# Side-chain substitutions in a minibinder against a fungal CENP-V/GFA protein

A phenylalanine in a strand near the C-terminus of the target meets two separate parts of the starting binder, its N-terminal loop and its second helix. The wider site mixes aromatic side chains with acidic and basic ones. The target is a CENP-V/GFA domain-containing protein from Pyricularia oryzae, possibly a single domain of it, and the binder is a helical protein of 63 residues. All structures and binding outcomes described here come from computation, not from experiment.

Target sequence: MTTLRGHCVCGQVAYSVELDSAEDARTSLCHCTSCKRAFGTENGVTTKVPVQGFTYTRGTPKQHKQTGNGVIREFCGDCGAYLCEYGEAAAEKFRYVAWGSFDDQDRDKVPPKGEFFCSQRDGWMPEVPGVFHKQEIKE

Starting binder sequence: PRLRDAKSAEEEMAILRAMANDPEAALAVEMNIDLYDQNLGMLSPEQREVYEVALEARARLRQ

Co-folded model of the target and the binder:
């Protein structure tokens, strides 16, 4: 049993993630344009967790459903901090938690295991060594 | 060949099918599925086919 906790910048929205093992969560960095815009950085770092153990323990986030792709993003309506995302089609299966919103002691339990859309990594950003790499989703 | 080196959906599917018989590839298959799960609403029919091959590979590796 492993529990990960996090909250928004202002603390008004908080969550917990209960896992049978830390190995049931996988963290990835994504360099796609959507992640850059959503996170406001060179990449988005999310931790995929089963929905069953994910619970908002304080407050309620705001949601935004992106037109066209079915991505739902949840964030604090007061401070704006990004908390999680998920595809509408996978809403009953998974959450992709914004890795940076985890409490410091919990963030160390789920280091990156993969790097996605590496073809869109900006030239000043080094590759993450020793993880799974995917250039893009092929056609 | 590795998934990062695939240049087409067809090549990716061939690699995934080969990985289905390699227990050391299990994490790579899982991470590949994680990417597709995050983007399900944006998958073209051909990308959906790759996703299904990845799911089959995972199922074989979990046996």

Each design makes one substitution in the best design so far and is compared with it. The starting binder holds that place at the outset.

## 1. E12->L

Binder E12, in helix 1, forms a salt bridge with target K134. With leucine in its place, the design ranks far lower and is set aside. The complex cannot be placed with confidence, so new contacts are unknown. Leucine cannot pair with a lysine's charge, which suggests that the salt bridge helps to position the binder.

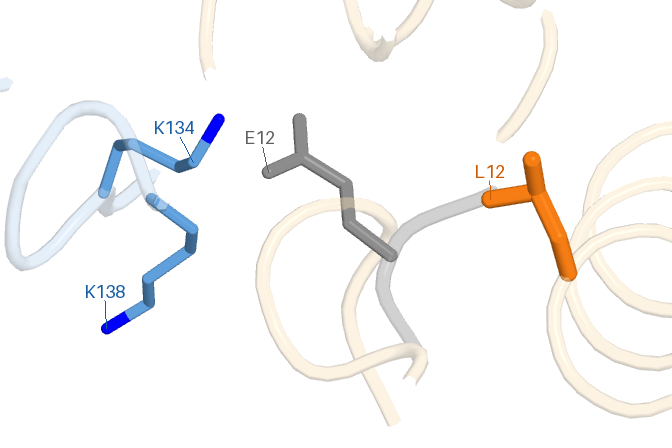
E12->L is laid onto the earlier design's pose near target K134 and K138, with the old side chain gray, the new one orange and target residues blue. The close-ups each come from a single predicted structure, whose polar contacts are dashed; the description keeps to bonds found in a majority of the models.

## 2. Q38->Y

In helix 2, binder Q38 hydrogen-bonds to target T46 and E85, rests against Y96 and bonds to it through its own backbone. Tyrosine leaves predicted binding about the same, and Q38 stays. The ring lies against target V71, E85 and Y96, keeps the bonds to E85 and Y96, and adds a backbone bond with G87. These gains may offset the lost bond to T46 and the loss of contact between binder L35 and target F117.

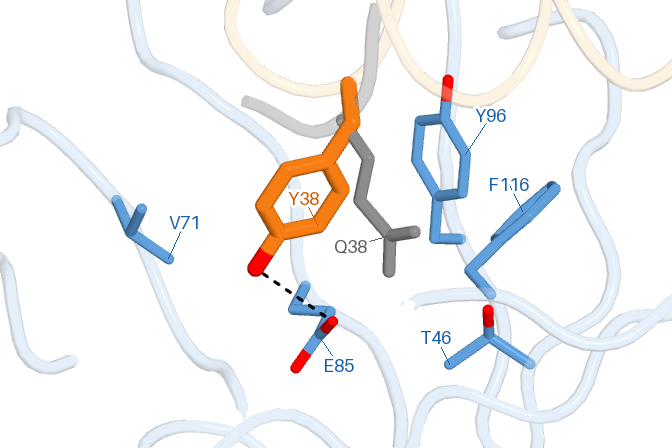
Q38->Y is shown with target T46, V71, E85, Y96 and F116.

## 3. R4->S

Binder R4, in the N-terminal loop, pairs with target E127 and lies against H133. The modelled interaction gets weaker with serine, so the substitution is dropped. S4 still touches H133, but a short, neutral side chain cannot make the salt bridge to E127, which probably accounts for the decline.

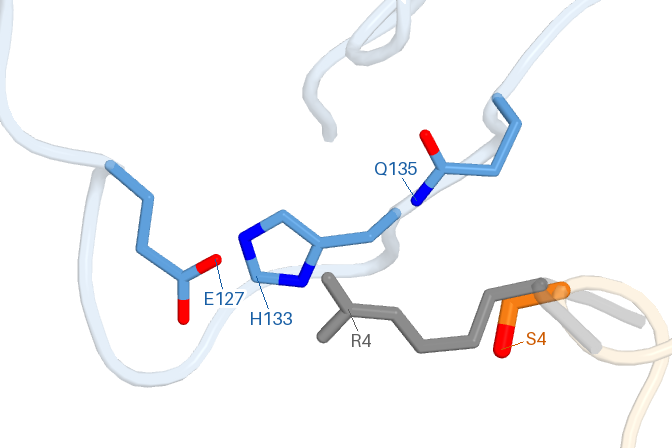
R4->S is shown with target E127, H133 and Q135.

## 4. D37->M

Binder D37, in helix 2, forms a salt bridge with target K48 and contacts F94. The methionine design ranks lower and is not kept. M37 retains F94 but loses K48, and binder Q38 no longer bonds to target T46. A nonpolar side chain may be poorly suited to this spot beside a lysine, although the result does not establish a need for the salt bridge itself.

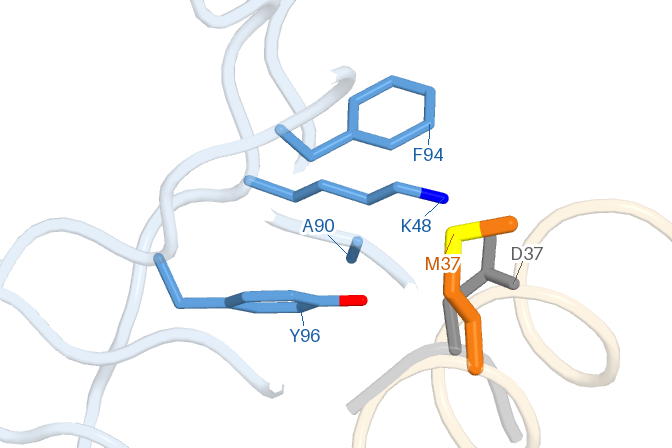
D37->M is shown with target K48, A90, F94 and Y96.

## 5. A9->P

Binder A9, in helix 1, touches the target's terminal E139 and shares a backbone hydrogen bond with it. Proline makes no appreciable difference to the ranking, and alanine is retained. P9 lies against target K138 and E139 without that bond, as expected of a residue lacking an amide hydrogen. The bond seems either minor or compensated by the ring's contacts.

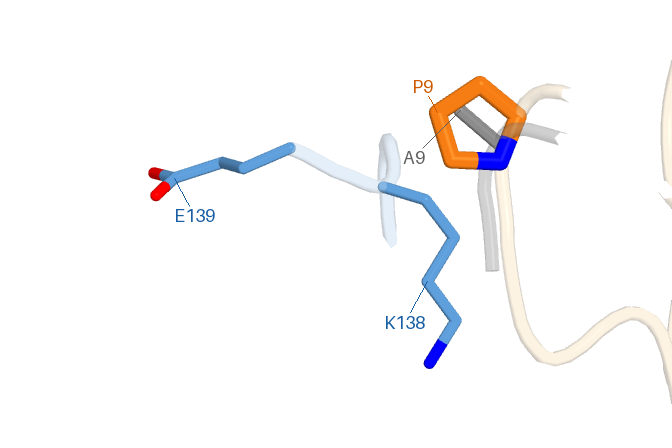
A9->P is shown with target K138 and E139.

## 6. D34->N

From helix 2, binder D34 forms salt bridges with target R26 and K48, while its backbone bonds to Y96. Predicted binding is far weaker with asparagine, and D34 remains. N34 still touches K48 and bonds to Y96, but both salt bridges are gone. Because the two side chains are nearly the same size, the negative charge is the likely cause of the difference.

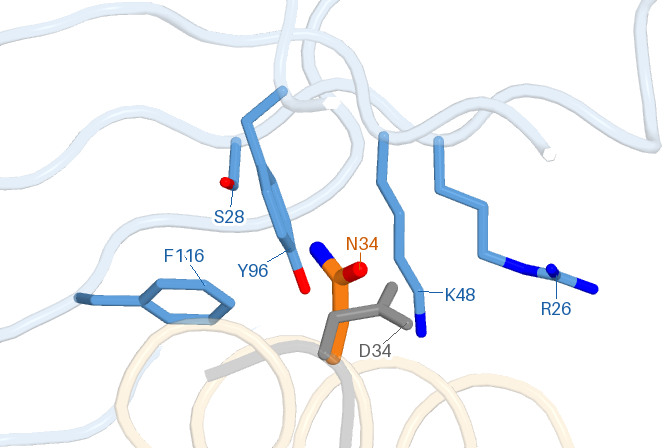
D34->N is shown with target R26, S28, K48, Y96 and F116.

## 7. Q38->L

Leucine replaces the binder glutamine that bonds to target T46, E85 and Y96. The design ranks about level with the best design so far, which is unchanged. L38 settles against target E85, Y86 and Y96 and keeps only the backbone bond to Y96. As with tyrosine, close packing appears able to stand in for side-chain hydrogen bonding here.

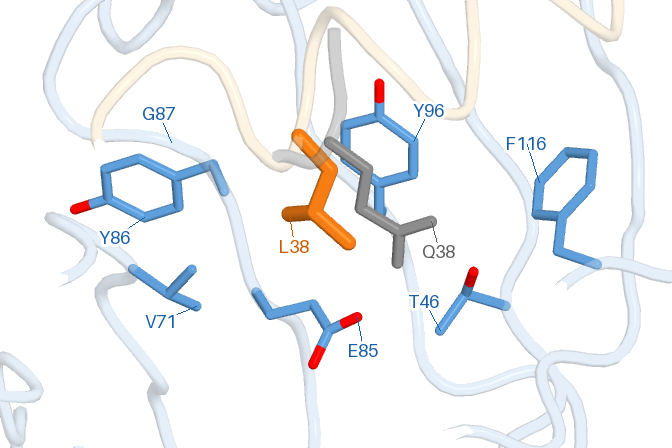
Q38->L is shown with target T46, V71, E85, Y86, G87, Y96 and F116.

## 8. D37->R

This substitution reverses the charge of binder D37, which contacts target K48 and F94. The modelled interaction is essentially unchanged, and aspartate stays. Like methionine, R37 keeps F94 and gives up K48, and binder Q38 again loses its bond to target T46. The salt bridge from position 37 therefore looks dispensable. A polar tip may suit the position better, but the contacts do not explain why arginine fares better than methionine.

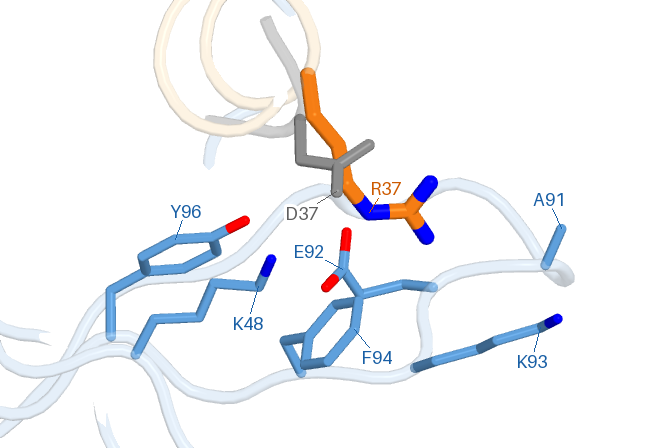
D37->R is shown with target K48, A91, E92, K93, F94 and Y96.

## 9. D34->S

Serine takes the place of the binder aspartate that bridges target R26 and K48. This design ranks far lower and is discarded. S34 hydrogen-bonds to K48 and keeps the backbone bond to Y96. Together with the asparagine result, this suggests that a neutral polar group cannot replace a carboxylate between these basic residues.

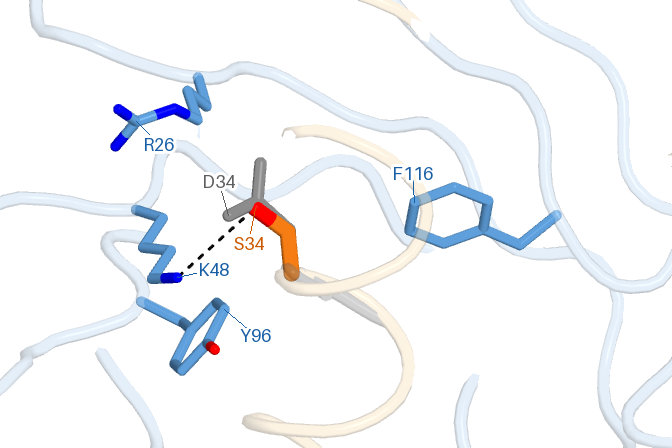
D34->S is shown with target R26, K48, Y96 and F116.

## 10. Q47->Y

Binder Q47, in helix 3, rests on target I137 and bonds to the backbone of K138. Tyrosine gives weaker predicted binding and is not adopted. Y47 contacts I137 and K138 and bonds to the backbone of I137 and E139, while binder A9 and E46 lose their packing against target E139. The bulky ring may shift the target's tail, though the contacts give no firm explanation.

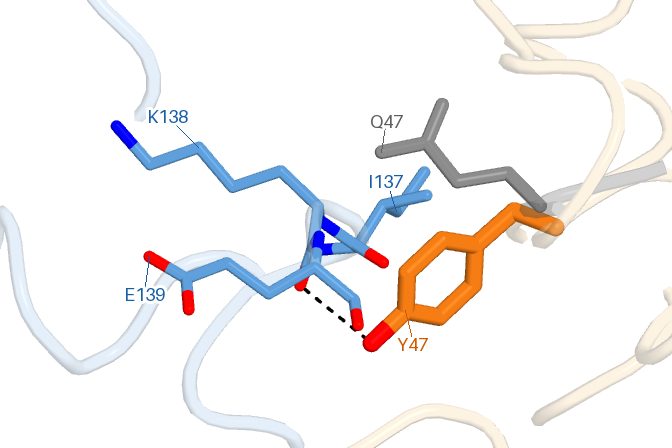
Q47->Y is shown with target I137, K138 and E139.

## 11. P1->Q

Binder P1, at the start of the N-terminal loop, has no persistent contact with the target. With glutamine the modelled interaction gets stronger, and this becomes the best design so far. Q1 lies against target F132 and bonds to the backbone of H133. Binder R4 gains a backbone bond with target Q135, although it also comes near the like-charged R121. A flexible, polar first residue probably helps the loop settle along this strand.

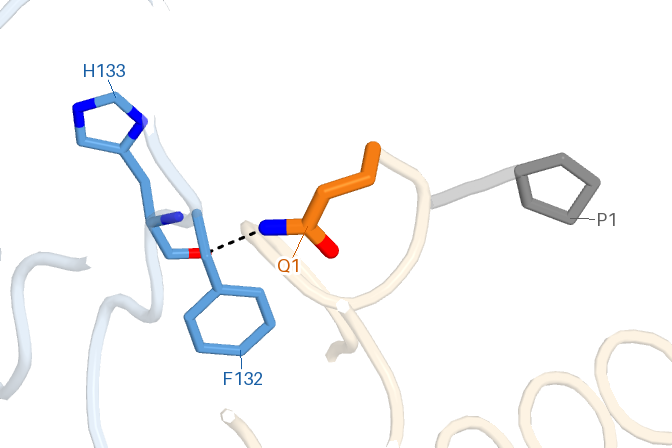
P1->Q is shown with target F132 and H133, with the old binder laid onto the new pose.

## 12. Q47->Y with Q1 present

Tyrosine again replaces binder Q47, which still touches target I137 and bonds to the backbone of K138. The design ranks lower than its Q1 parent, so Q47 stays. Y47 contacts I137 and K138 but makes no hydrogen bond. Since the earlier tyrosine design made such bonds and also declined, ring size or shape is a more plausible shared cause than missing bonds.

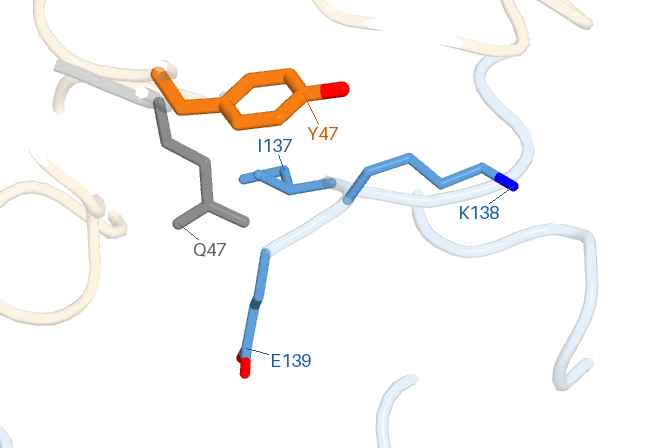
Q47->Y in the Q1 binder is shown with target I137, K138 and E139.

## 13. D34->E

Glutamate lengthens binder D34, the partner of target R26 and K48, while preserving its charge. Predicted binding is weaker, and aspartate is kept. E34 pairs with K48, touches F116 and bonds to Y96, but misses R26. Binder D37 also loses its packing against target K48 and F94. The decline is smaller than with the neutral residues, suggesting that charge matters most and that aspartate's length lets it engage both partners.

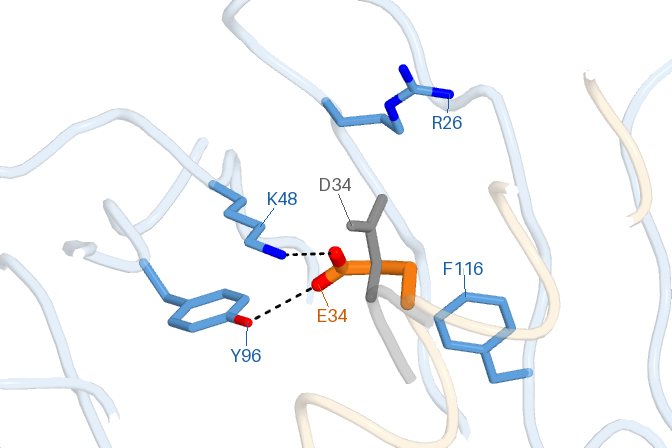
D34->E is shown with target R26, K48, Y96 and F116.

## 14. D37->E

The same lengthening is applied to binder D37, next to target K48 and F94. The ranking holds about steady, and the substitution is not carried forward. E37 preserves both the K48 salt bridge and the F94 contact. This position seems to accept charged side chains of different lengths and either sign.

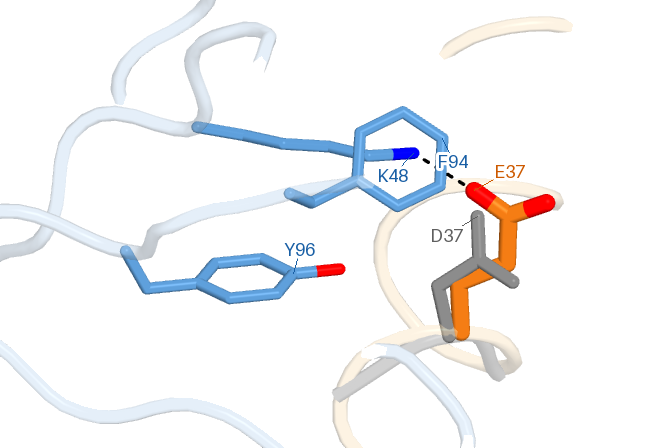
D37->E is shown with target K48, F94 and Y96.

## 15. L3->E

Binder L3, in the N-terminal loop, sits against target F132. Glutamate makes the modelled interaction weaker, so leucine remains. E3 still touches F132 and gains a salt bridge with target K134. However, binder Q1 loses its bond to target H133, and binder R4 loses its salt bridge to target E127. The new pairing may draw the loop out of position, and a carboxylate is generally a poorer neighbour than leucine for a phenyl ring.

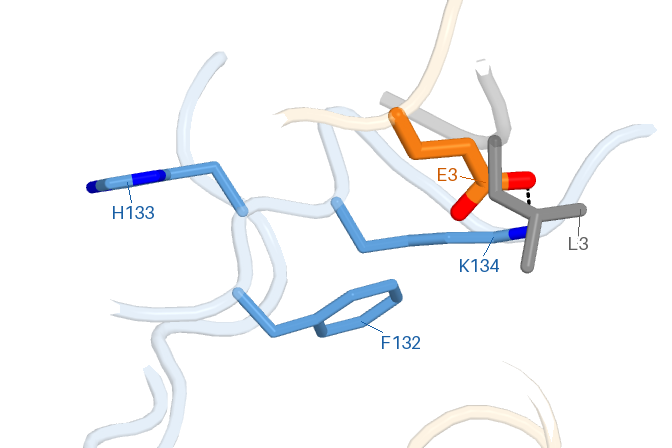
L3->E is shown with target F132, H133 and K134.

## 16. E46->R

Binder E46, in helix 3, lies against target E139, placing acid beside acid. The arginine design ranks higher and becomes the best design so far, now carrying Q1 and R46. R46 also touches E139, though without a salt bridge. Binder S44 gains a hydrogen bond to that residue, binder A9 regains packing against it, and binder Q47 bonds to the backbone of target I137. Removing charge repulsion probably lets the target's acidic tail sit more closely.

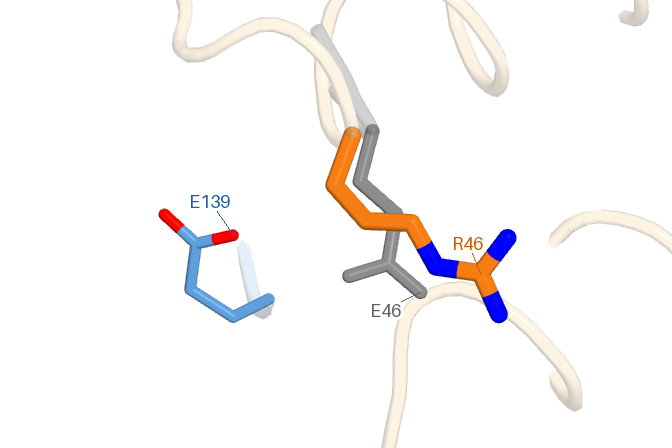
E46->R is shown with target E139.

## 17. R4->L

Binder R4 now pairs with target E127, lies on H133, shares a backbone bond with Q135 and sits near R121. With leucine, predicted binding is far weaker, and arginine is retained. L4 only grazes H133, K134 and Q135, and binder N32 loses contact with target F132. Serine and leucine both forfeit the E127 salt bridge. Leucine also gives up most of the H133 contact, which may explain its larger penalty, although the parent designs differ.

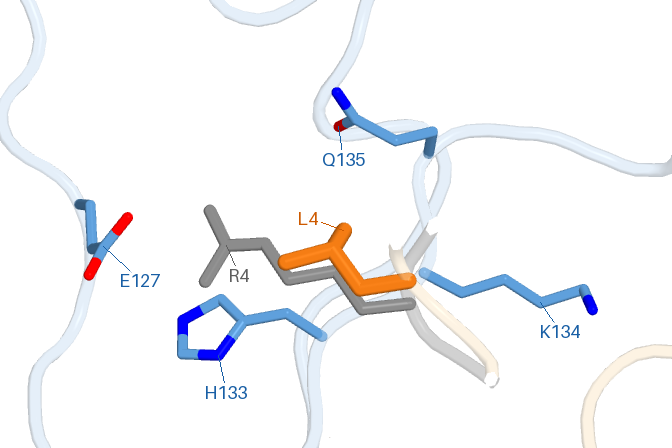
R4->L is shown with target E127, H133, K134 and Q135.

## 18. K7->Q

Binder K7, in the N-terminal loop, makes only glancing contact with target K138. Glutamine leaves the modelled interaction about as strong as before and is not taken up. Q7 is equally peripheral, so the charge at this position probably matters little.

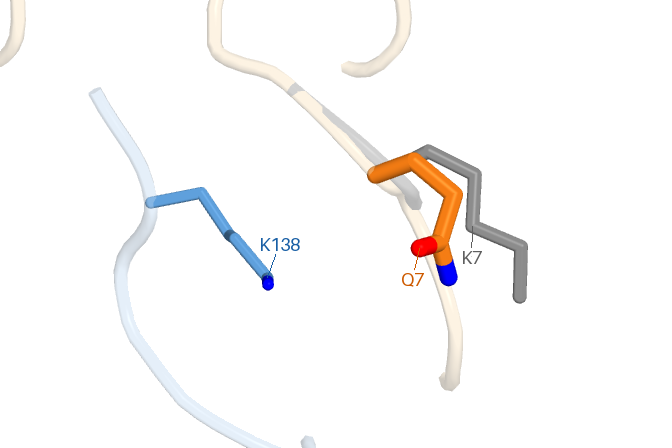
K7->Q is shown with target K138.

## The best design and what the target favors

The best design overall carries P1->Q and E46->R. It ranks far higher than the starting binder, and its interface is predicted with confidence.

Final binder sequence: QRLRDAKSAEEEMAILRAMANDPEAALAVEMNIDLYDQNLGMLSPRQREVYEVALEARARLRQ

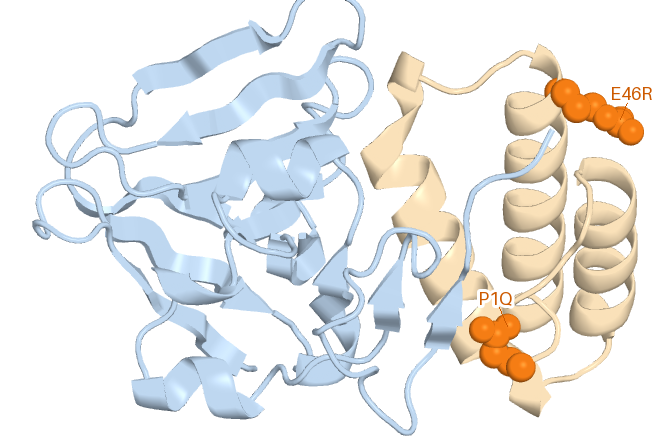
The final complex is shown with the target pale blue, the binder pale orange and the side chains that differ from the start as orange spheres.

The predictions favor a binder anchored by well-placed charges. Position 34 calls for aspartate between target R26 and K48, position 4 for arginine reaching target E127, and position 12 for glutamate facing target K134. Neutral replacements at all three weaken predicted binding, and even glutamate falls short at 34.

Along the target's C-terminal stretch, the models prefer glutamine to proline at binder position 1, leucine at 3 against target F132, arginine at 46 beside target E139, and glutamine at 47 against target I137. Binder M31 and L35 supply nonpolar contact around target F116, F132 and I137, but their importance is untested.

Binder positions 7, 9 and 38 tolerate the substitutions tried, and 37 accepts either charge. Beyond preserving the charged anchors, the predictions argue for avoiding methionine at 37, tyrosine at 47, and glutamate at 3 or 46.